# Swapping side chains on a nanobody against a glyoxalase family protein

Our target was a glyoxalase family protein from Pseudomonadota.

Target sequence: MTLSIRTHGIILGTENYEACVAFYRDVIGLPVWYDKGHLVCLRFGDGYLMIESGGVARNGRKAQSENPTMLRFNVTDVDQAAEALIAKGVTVDVTRFDWGTVGTFVDPDGNACELKDADDPYFQR

Starting nanobody, numbered sequentially along the chain: QVQLQESGGGLVQAGGSLRLSCAASGRSIIDYNMGWFRQAPGKEREFVAAVRAGSGITYNADSVKGRFTISRDNAKNTVSLQMNSLKPEDTAVYYCAADDGWFLGVSAFAYWGQGTQVTVSS

Every structure and outcome you will meet here was computed, and none was measured at the bench.

## 1. G101V

Let's begin in the nanobody's CDR3 loop, where G101 brushed target K62, A63 and Q64. With valine there, the design came out far behind in the prediction and could not be placed reliably on the target. Perhaps the loop needed glycine's small size or flexibility. The starting nanobody remained the parent.

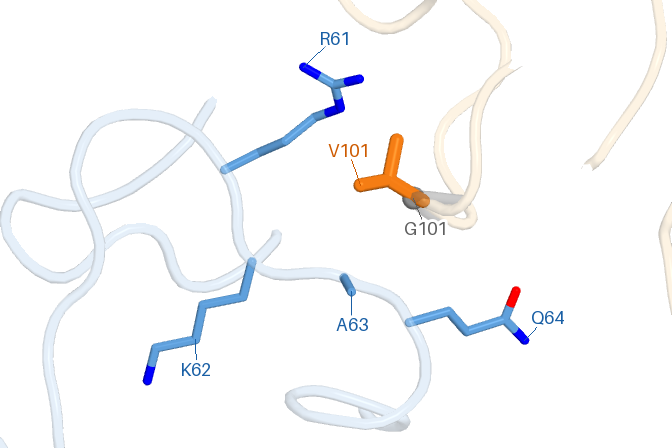
G101V overlaid on the parent's pose, with the old residue gray, the new one orange and target R61, K62, A63 and Q64 blue. Each close-up shows one of several predicted models, with close polar atoms joined by dashes; the description keeps to bonds found in a majority of the models.

## 2. G54R

Over in CDR2, G54 had no lasting contact with the target. The arginine design was predicted to bind more tightly and became the parent. R54 found no steady partner either, although binder L104 now rested against target F97. Any benefit was presumably indirect.

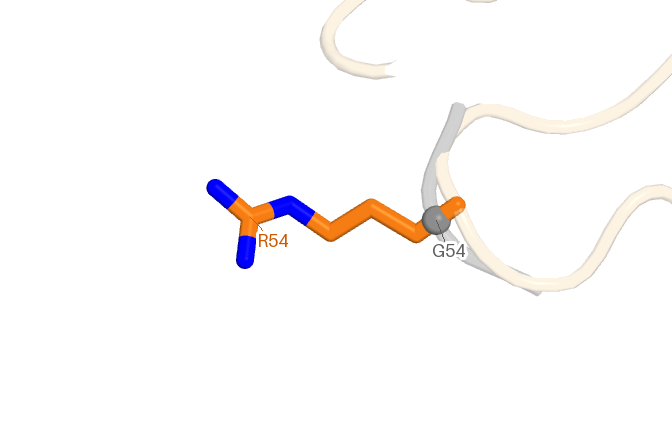
G54R, with no target residue near enough to draw.

## 3. D99Q

In this parent, binder D99 only grazed target R61. Predicted binding was weaker with glutamine, so aspartate stayed. Q99 grazed the same arginine, leaving charge as a plausible explanation: D99 had formed a salt bridge with it in the starting complex.

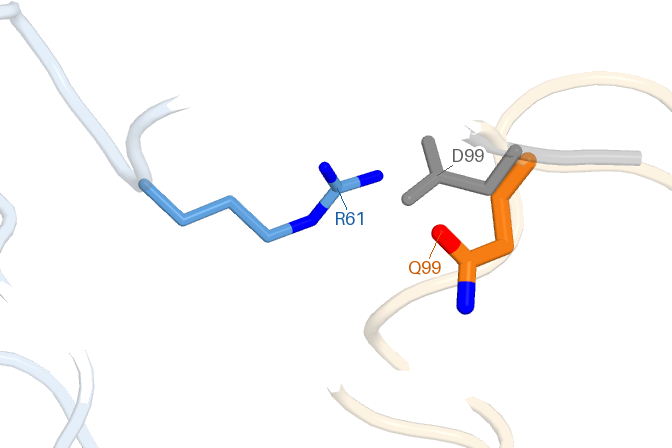
D99Q beside target R61.

## 4. D100M+G101V+L104I

Next came three CDR3 swaps together. D100 had shared a backbone hydrogen bond with target Q64, G101 had skimmed target residues 62 to 64, and L104 had leaned on target F97. This design fell far behind in the prediction, with no trustworthy placement, and was dropped. G101V had done similar damage alone and may have sufficed, so we could not judge its companions.

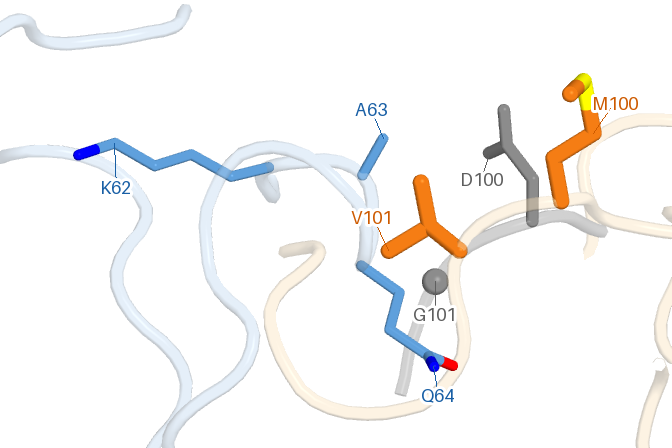
G101V and D100M overlaid on the parent's pose, near target K62, A63 and Q64.

## 5. A108L

Further along CDR3, A108 used its backbone to hydrogen-bond with target R61. Leucine was expected to hurt badly, and the parent stood. No convincing complex emerged, so we could only guess that the loop, as it then was, accommodated the extra bulk poorly.

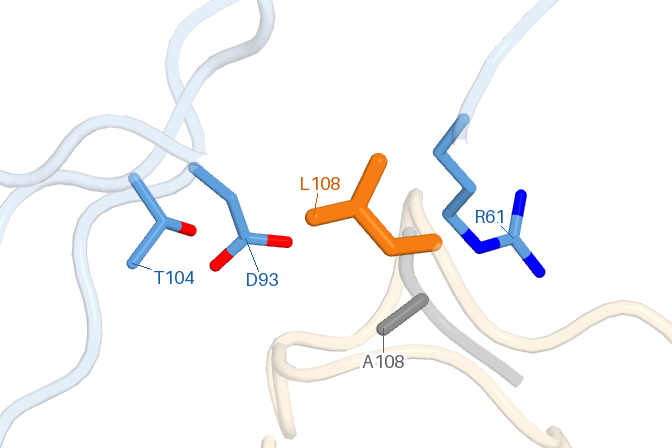
A108L with target R61, D93 and T104.

## 6. A110R

Binder A110, also in CDR3, lay just within reach of target R61. Arginine left predicted binding about the same and was not kept. R110 hydrogen-bonded to the backbone of R61 but brought two positive charges together, and those effects may have cancelled.

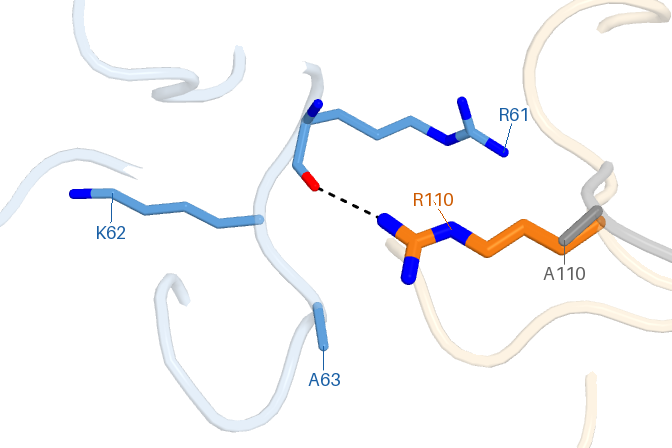
A110R near target R61, K62 and A63.

## 7. W102E

In CDR3, W102 lay against target Q64, P68 and M70 and hydrogen-bonded to the backbone of target N67 and P68. With glutamate, the design was predicted to bind far more weakly and was set aside. Its position on the target was uncertain. A short, charged side chain probably made a poor cover for methionine and proline.

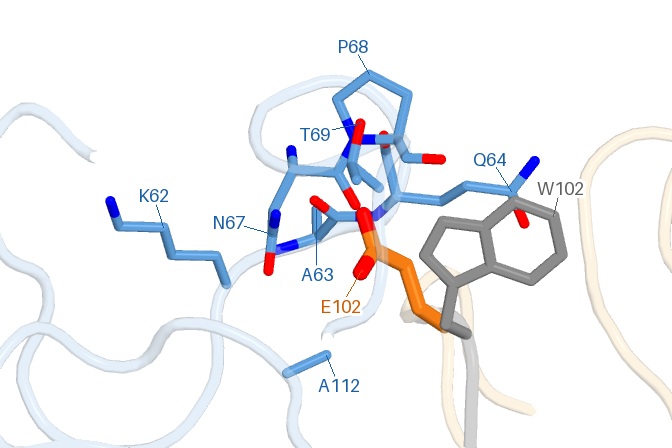
W102E overlaid on the parent's pose, among target residues including Q64, N67 and P68.

## 8. F103L

Next door, binder F103 sat on a largely hydrophobic patch formed by target M70, T104, F105, V106 and A112. Leucine came out far ahead in the prediction, giving us a new parent.

L103 touched only M70, T104 and A112 of that patch. Binder W102 also lost its hold on target P68, and binder S107 fitted less closely against target D93. Leucine may have nestled in with less strain, but the contacts alone did not explain the gain.

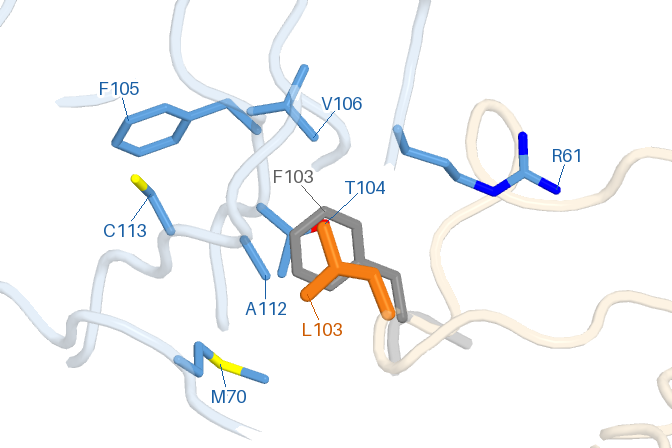
F103L among target residues including M70, T104, F105, V106 and A112.

## 9. G105A

What about adding just a methyl group? G105 in CDR3 passed lightly over target D93, T95 and T104. Predicted binding was much weaker with alanine, and glycine stayed. A105 pressed against target D93, while binder V106 lost its backbone hydrogen bond to that residue. The methyl may have nudged the loop out of position.

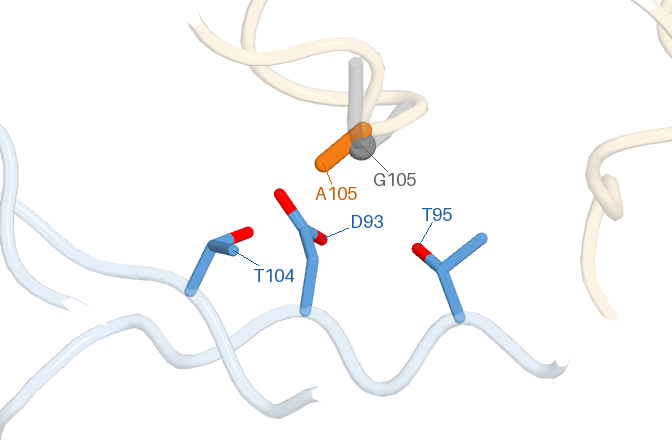
G105A facing target D93, T95 and T104.

## 10. F109Q

F109, in CDR3, had no consistent partner on the target. The glutamine swap was expected to hurt greatly and was discarded. Q109 reached target G60 and R61, hydrogen-bonding to the latter's backbone, and binder W102 gained contacts with target N67, P68 and T69. However, binder L103 left target M70 and A112, and binder D62 slipped off target D98. Phenylalanine had probably supported the loop from within.

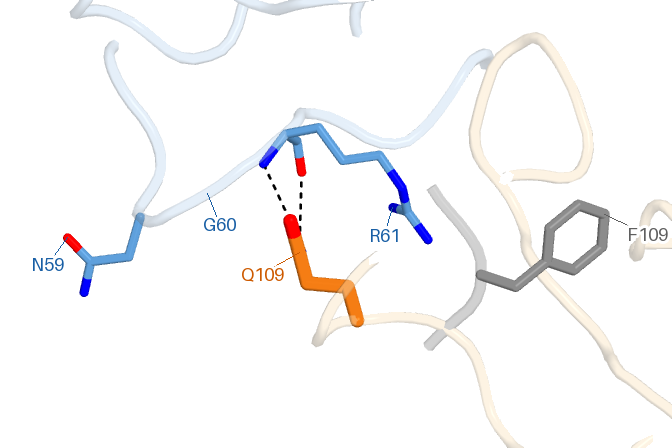
F109Q near target N59, G60 and R61, with the parent overlaid on the new pose.

## 11. G101Y

We returned to binder G101, still at the edge of target K62, A63 and Q64. Tyrosine put the design far behind in the prediction, leaving the parent unchanged. Y101 did lie against target R61 and K62. Still, a branched and an aromatic side chain had now both fared poorly, suggesting that the loop's shape depended on glycine.

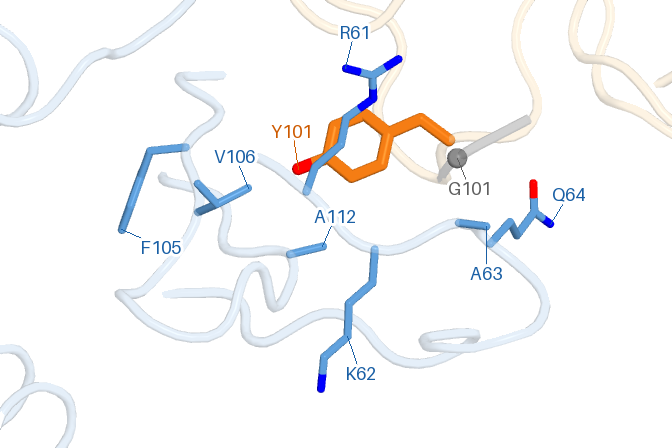
G101Y with target residues including R61, K62, A63 and Q64.

## 12. Y59H

Back in CDR2, Y59 rested on target F97. Histidine made little difference to predicted binding, so tyrosine stayed. H59 kept that contact and added a hydrogen bond to target W99. Apparently either ring could serve, and the extra bond brought no net benefit.

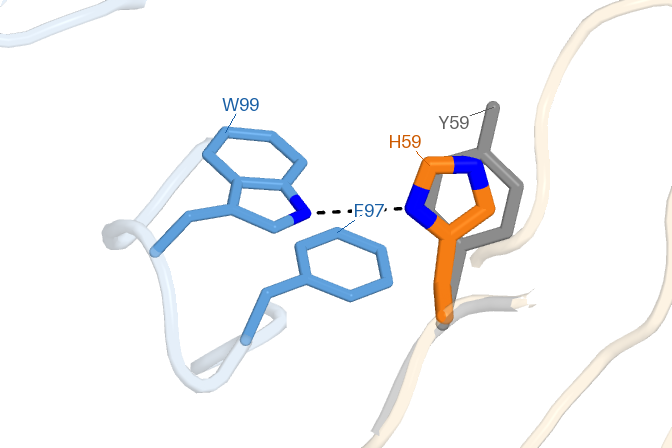
Y59H beside target F97 and W99.

## 13. W102M+A108L+A110R

Before these swaps, binder W102 touched target Q64 and M70, the backbone of A108 hydrogen-bonded to target R61, and A110 grazed that same arginine. The combination was predicted to bind more tightly, and all three were carried forward.

M102 covered target Q64, P68 and M70. L108 traded the hydrogen bond for close contact with target R61 and V106. R110 lay along target R61, despite their like charges, and hydrogen-bonded to the target backbone at N59 and R61. No single swap could take the credit. Recall that, alone on an earlier parent, A108L had fared very poorly and A110R had been neutral, so context seemed to matter.

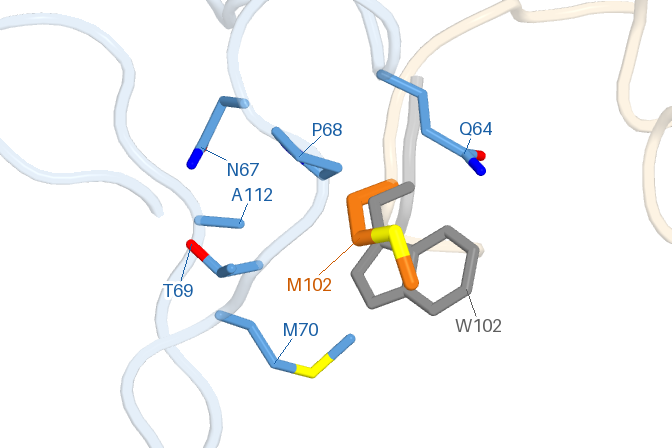
W102M with target Q64, N67, P68, T69, M70 and A112.

## 14. R110G

This swap removed the binder side chain that ran along target R61 and bonded to the backbone there and at target N59. Predicted binding became far weaker, and arginine stayed. No dependable placement was found. The lost contacts, a floppier loop or both could have been responsible, although alanine had served earlier parents.

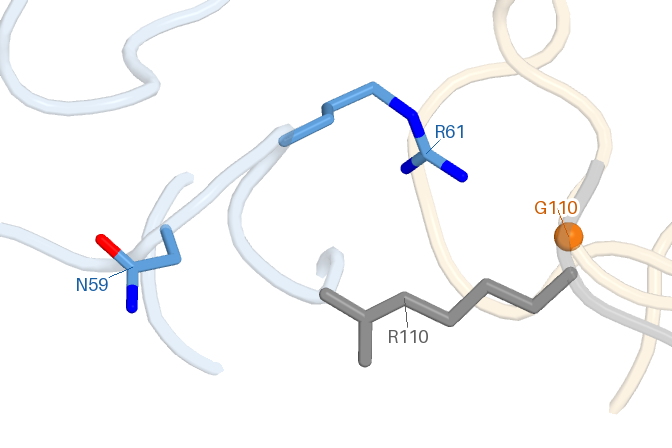
R110G near target N59 and R61.

## 15. D100V

Binder D100 now formed a salt bridge with target R61, touched target A63 and shared a backbone hydrogen bond with target Q64. Valine came out far behind in the prediction and was rejected. The complex could not be modelled reliably. Losing the charge was a likely cause, and valine's branching may also have disturbed the backbone.

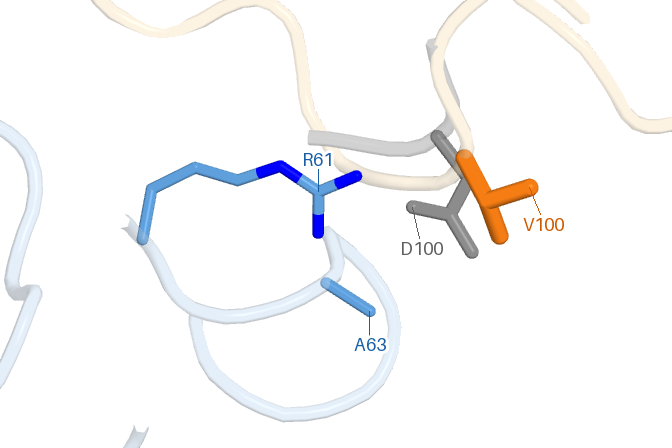
D100V overlaid on the parent's pose, beside target R61 and A63.

## What the predictions favored

The best design carried G54R+W102M+F103L+A108L+A110R and was predicted to bind far more tightly than the start, in a confidently modelled complex.

Final sequence: QVQLQESGGGLVQAGGSLRLSCAASGRSIIDYNMGWFRQAPGKEREFVAAVRARSGITYNADSVKGRFTISRDNAKNTVSLQMNSLKPEDTAVYYCAADDGMLLGVSLFRYWGQGTQVTVSS

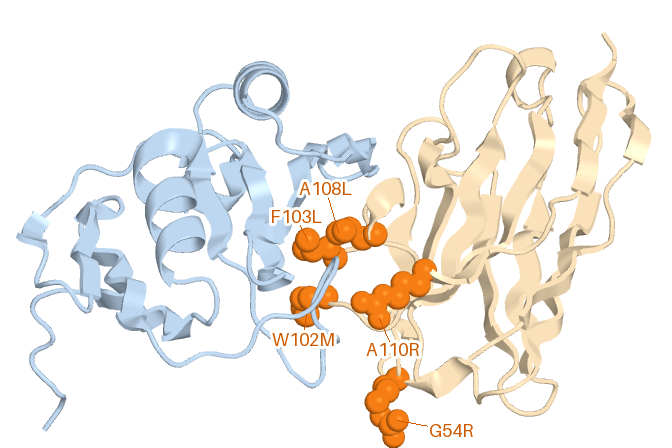
The final complex, with the target pale blue, the binder pale orange and the changed side chains as orange spheres.

So what did this target want? The predictions favored hydrophobic side chains at binder positions 102 and 103, around target M70, with leucine preferred to phenylalanine at 103. Around target R61 they favored the binder's acidic D99 and D100, along with L108 and R110 when introduced together with M102. Away from the interface, they preferred arginine to glycine at binder position 54.

On the target's F97, binder F47, L104 and a ring at 59 supplied the packing. Binder V106 and S107 hydrogen-bonded to target D93, while framework N60 and D62 paired with the backbone of target D98 and R96, though those four binder positions were never varied.

The predictions argued against enlarging binder G101 or G105, neutralizing D99 or D100, or placing glutamate at 102, glutamine at 109 or glycine at 110. They seemed to favor preserving the shape of CDR3 over simply adding contacts.